# Nanobody designs against an HTH arsR-type domain-containing protein from Bacillota

Target sequence: MLEGVKIEALSRLFKVFGEPTRIKILWALNVHELCVLDICEVLDMTKSAVSHQLSTLKEAKLVKSRREGKEVYYSLDDEHVKEIFETGIVHVSHRCREGEKE

Starting nanobody, numbered sequentially along the chain: QVQLVESGGGLVQPGGSLRLSCAASGIDIEYRLVGWYRQAPGKQRELVARSLTDYITNYADSVKGRFTISRDNDKSTVYLQMNSLKPEDTAVYYCNIKEFYRYRRPSKSSWGQGTQVTVSS

All structures and effects reported here were computed predictions, not measurements.

## Y103E

Y103E, in CDR3, was predicted to be about neutral for binding. The tyrosine had only grazed target E68, and the glutamate found no steady partner, so there was probably little to lose. The starting design was kept.

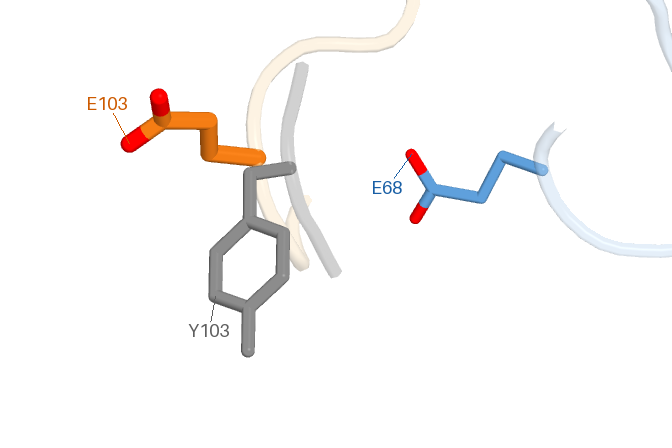
Y103E near target E68, with the old side chain in gray, the new one in orange and target residues in blue. The close-ups each come from a single predicted structure, whose polar contacts are dashed; a bond that most other predictions lack is treated as absent in the text.

## I56L

The thing to know about I56L, in CDR2, is that it strengthened the predicted interaction. Isoleucine had packed against the target's helical residues W27 and A28; leucine kept both and added K24. Branching one carbon farther from the backbone may have given it a better reach along this surface. This became the best design so far.

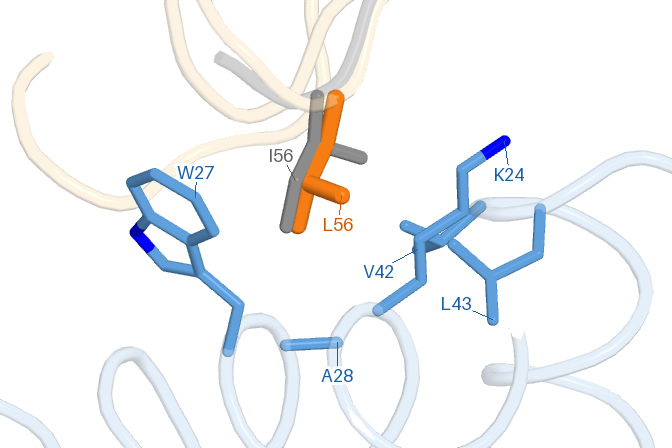
I56L with target K24, W27, A28, V42 and L43.

## Y55V

Versus the best design so far, Y55V was predicted to bind about equally well. Valine rested against target W27 just as tyrosine had, suggesting that this CDR2 contact did not need an aromatic ring. Y55 was kept.

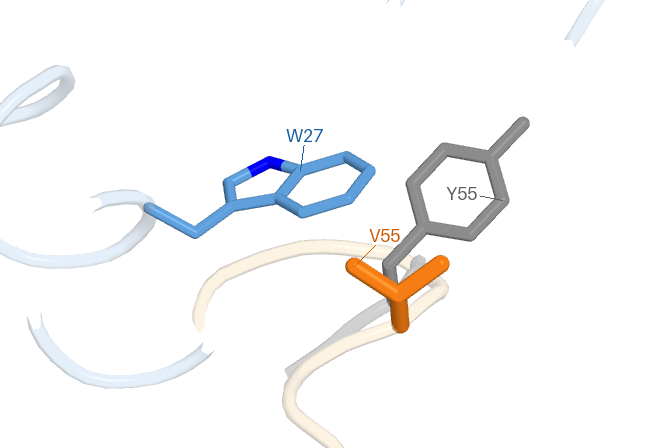
Y55V beside target W27.

## Y31D and Y101L

Together, Y31D and Y101L greatly weakened predicted binding. In CDR1, D31 still touched target V31 and added a backbone hydrogen bond to target H32. In CDR3, Y101 had hydrogen-bonded to target E68 and packed against E68 and Y73, whereas leucine held no steady contact. New packing of binder L56 on target L43, and of binder Y103 on target E68, did not compensate.

Losing the tyrosine's contacts was a plausible cause, but neither substitution was tested alone. Both were dropped.

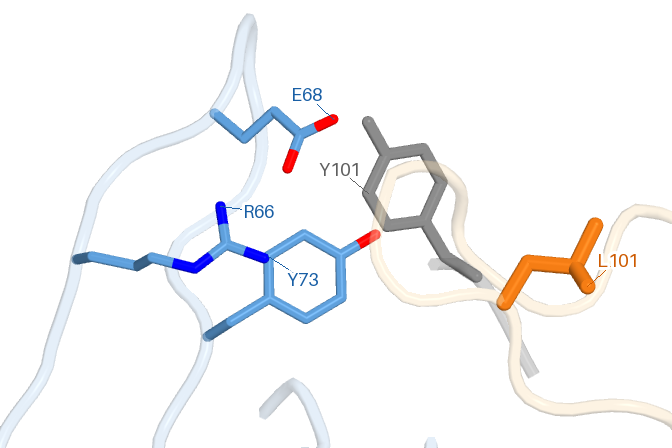
Y101L with target R66, E68 and Y73.

## L33V

In models of the complex, the L33V variant bound far less favorably than the best design so far. This CDR1 leucine had packed against target E41 and V42, and with valine the complex could not be modelled confidently. The shorter side chain may have failed to reach that helix, so L33 stayed.

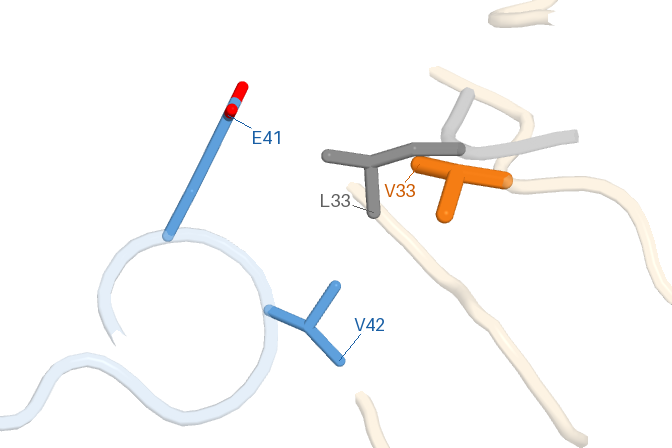
L33V with target E41 and V42.

## Y55L and Y101R

Given Y55L and Y101R, the variant was expected to fall short of the best design so far in binding. L55 preserved the contact with target W27. R101 still packed on target Y73 and traded the hydrogen bond to E68 for a salt bridge, while binder R50 gained a salt bridge to target E41.

The added charge pairs did not explain the decline. Since position 55 had already accepted valine, loss of the ring at 101 was the likelier cause, though it was not isolated. Neither substitution was retained.

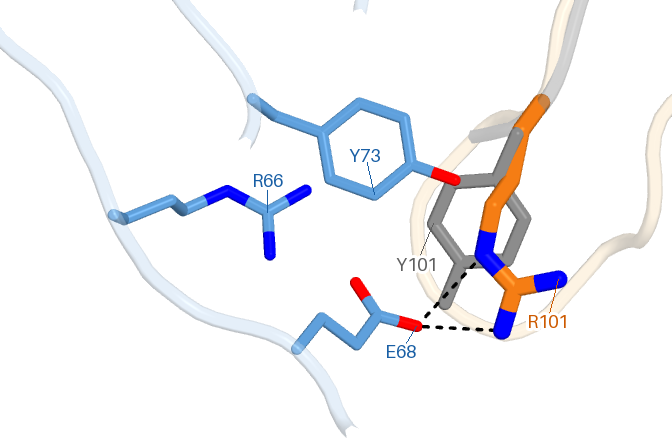
Y101R with target R66, E68 and Y73.

## L56E

L56E was predicted to be highly unfavorable for binding. Leucine had lain against target K24, W27 and A28, while glutamate left the binder without a reliable placement. Despite the nearby lysine, this patch was largely nonpolar, and burying a carboxylate there was probably costly. L56 remained.

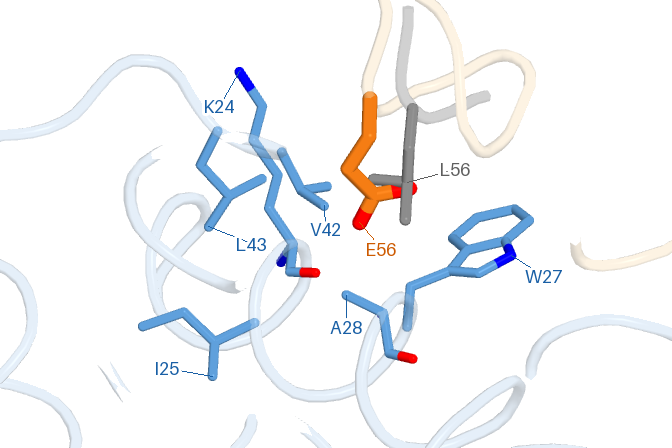
L56E with target K24, I25, W27, A28, V42 and L43.

## S109R

S109R, in CDR3, strengthened the modelled interaction. Serine had made no lasting contact, but arginine formed a salt bridge with target E41. Its length and positive charge apparently let an unused position join binder K98 at this acidic patch. S109R was carried forward with I56L.

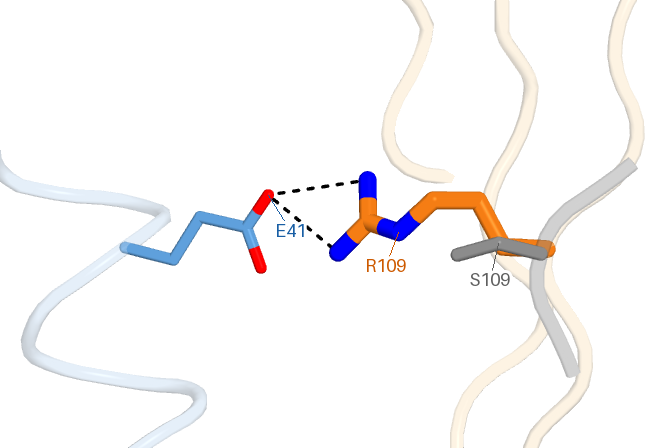
S109R with target E41.

## Y31N and Y55L

Compared with the best design so far, the variant with Y31N and Y55L was predicted to bind about as well. N31 took over the tyrosine's contact with target V31, and L55 did the same at target W27. Neither ring seemed necessary, which also pointed further toward Y101R in the earlier pairing with Y55L. The pair was not adopted.

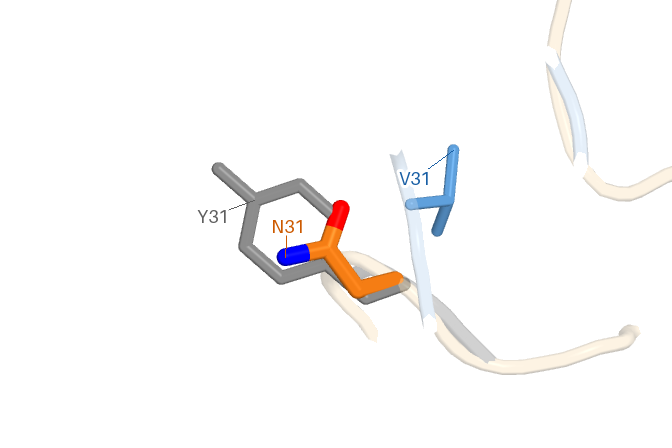
Y31N beside target V31.

## Y31I

Y31I left predicted binding much as it was. Isoleucine packed on target V31 as tyrosine had, and a purely nonpolar side chain brought no evident advantage against that valine. Y31 was kept.

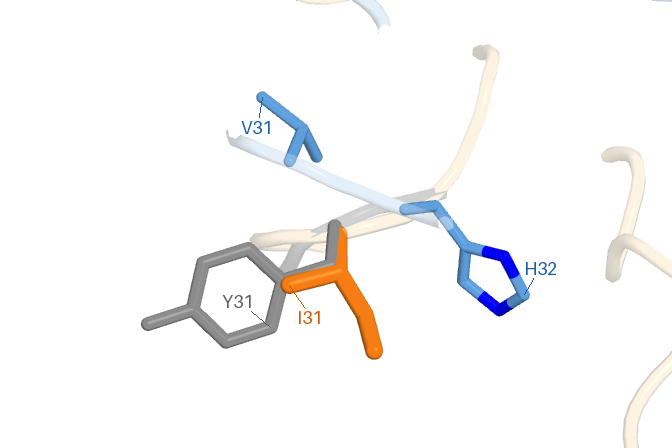
Y31I with target V31 and H32.

## F100P

When modelled with the target, the F100P variant bound far less favorably than the best design so far. This CDR3 phenylalanine had spanned target H32, L34, D38 and V42, bridging a loop and a helix. Proline yielded no trustworthy model of the complex. It removed a broad packing surface and may also have distorted CDR3, so F100 stayed.

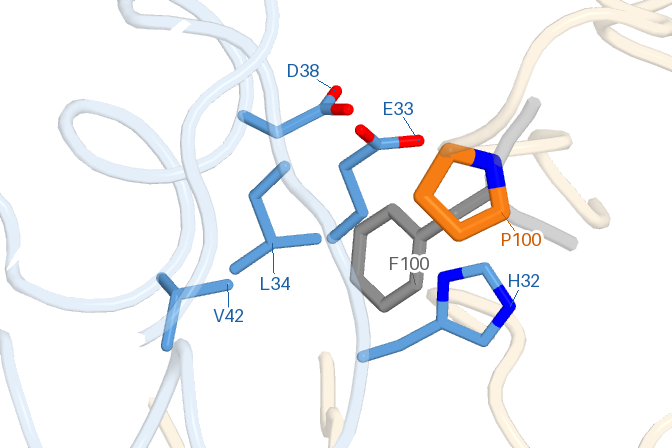
F100P with target H32, E33, L34, D38 and V42.

## Y55D

With Y55D, the variant was expected to roughly equal the best design so far in binding. Even aspartate maintained the contact with target W27. Tolerance of a charge here, unlike at neighboring position 56, suggested a partly solvent-exposed site. The substitution was not carried forward.

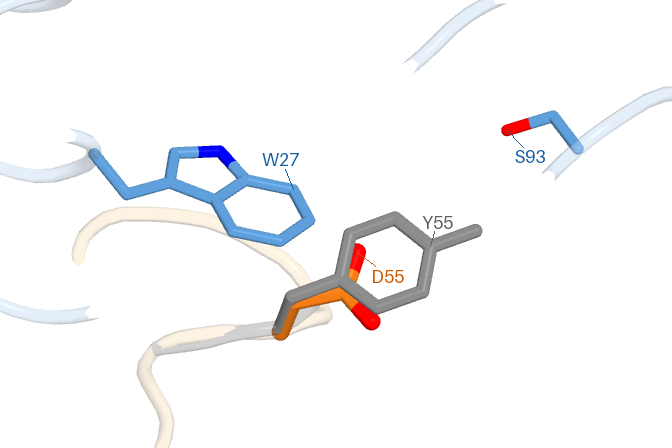
Y55D with target W27 and S93.

## T53I and Y55Q

T53I and Y55Q, both in CDR2, were together predicted to be favorable for binding. Threonine had only brushed target W27 and V31, whereas isoleucine packed against both. Q55 kept the tyrosine's contact with W27.

The larger nonpolar surface at 53 was a plausible source of the gain, given how tolerant position 55 had been, but the two were not separated. Both entered the best design so far.

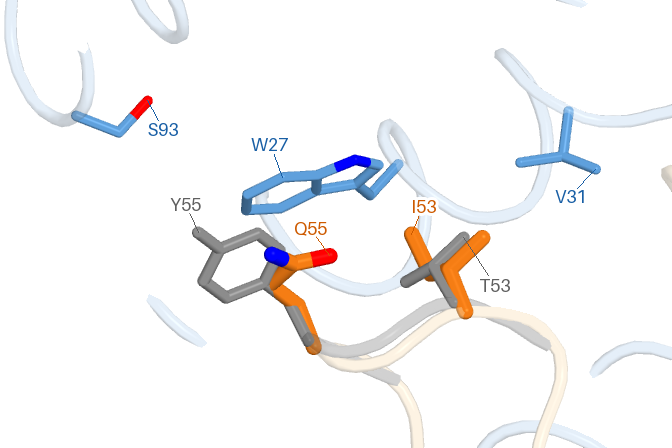
T53I and Y55Q with target W27, V31 and S93.

## R50K

R50K, in CDR2, hardly altered the predicted interaction. Arginine had engaged target E41 through packing, a salt bridge and a hydrogen bond to its backbone. Lysine kept the hydrogen bond but made its salt bridge with target D44, and binder N58 lost its hydrogen bond to the backbone of target V42. The gains and losses may have balanced, and R50 was kept.

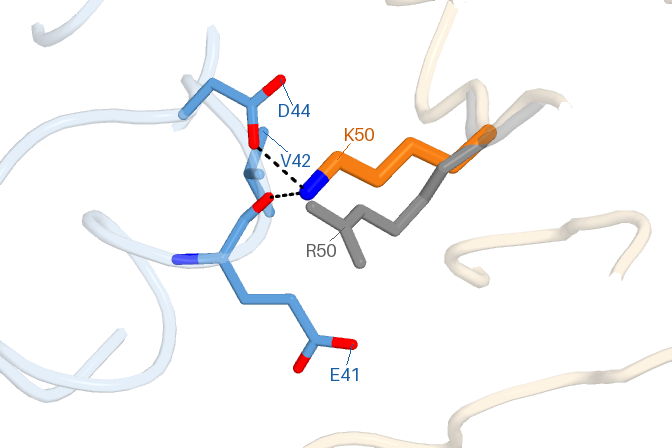
R50K with target E41, V42 and D44.

## Y31A

Against the best design so far, Y31A was predicted to bind about equally well. Alanine gave up the packing on target V31 and only skimmed V31 and H32, implying that the tyrosine's contact had contributed little. The substitution was not adopted.

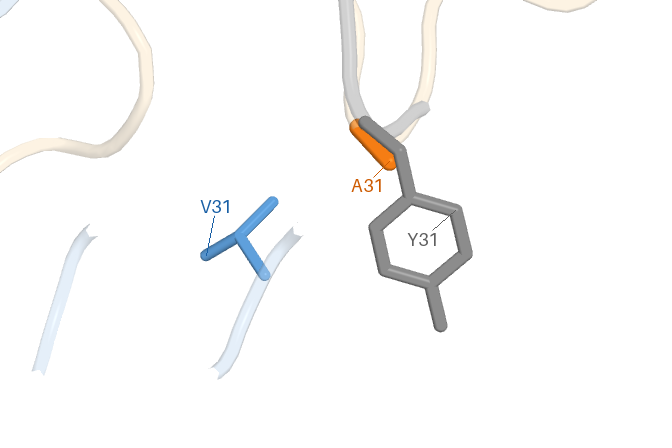
Y31A beside target V31.

## R102S

R102S left modelled binding essentially unchanged. Both arginine and serine made only glancing contact with target H32, so neither length nor charge appeared important at this CDR3 position. R102 remained.

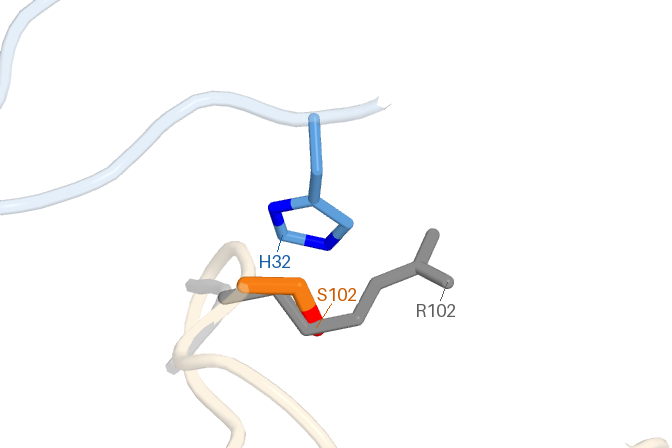
R102S near target H32.

## L56I and N58S

In the computed complex, the variant with L56I and N58S bound less favorably than the best design so far. L56 by then contacted target K24, W27, A28, V42 and L43, and isoleucine kept all but K24. N58 had hydrogen-bonded to the backbone of target V42, while the shorter serine lost that bond and only grazed target D44.

The decline was consistent with reversing the earlier I56L gain, although N58S may have contributed. Both were dropped.

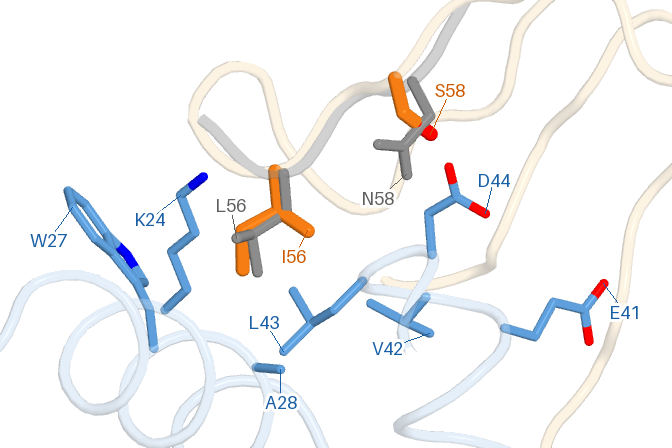
L56I and N58S with target K24, W27, A28, E41, V42, L43 and D44.

## The best design and what the target wants

The best design overall carried T53I, Y55Q, I56L and S109R. It was predicted to bind far better than the starting nanobody, with a confidently modelled interface.

Final sequence: QVQLVESGGGLVQPGGSLRLSCAASGIDIEYRLVGWYRQAPGKQRELVARSLIDQLTNYADSVKGRFTISRDNDKSTVYLQMNSLKPEDTAVYYCNIKEFYRYRRPSKRSWGQGTQVTVSS

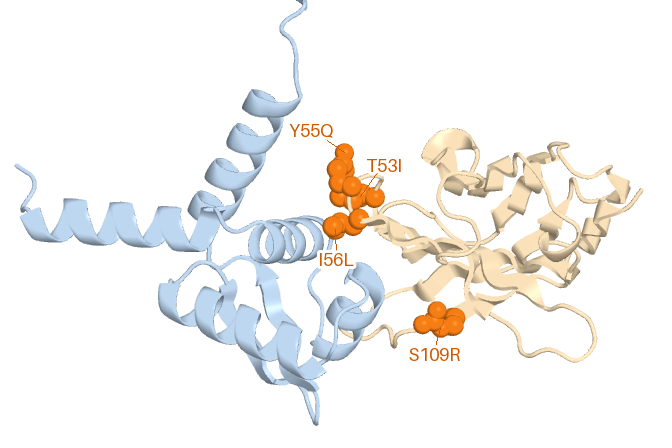
The final complex, with the target in pale blue, the binder in pale orange and side chains that differ from the start as orange spheres.

The predictions favored nonpolar coverage of the target's helical surface around W27, A28, V31 and V42. Binder position 56 did best with leucine, supported by L52 and I53, although L52 was never varied and I53 was tested only with Q55. Binder L33 against target E41 and V42, and binder F100 across target H32, L34, D38 and V42, also appeared to carry the interface.

At the target's acidic D38, E41 and D44, the models favored long, positively charged side chains: arginine at binder position 109, arginine or lysine at 50, and the unvaried K98. At target E68 and Y73, they favored keeping binder Y101, which offered both a ring and a hydrogen bond, though it was only ever replaced alongside another substitution.

Binder positions 55, 102 and 103 tolerated the changes tried, as did 31 with asparagine, isoleucine or alanine. The predictions argued against an acid at 56, a shorter side chain at 33 and proline at 100, and less directly against replacing Y101 or shortening N58.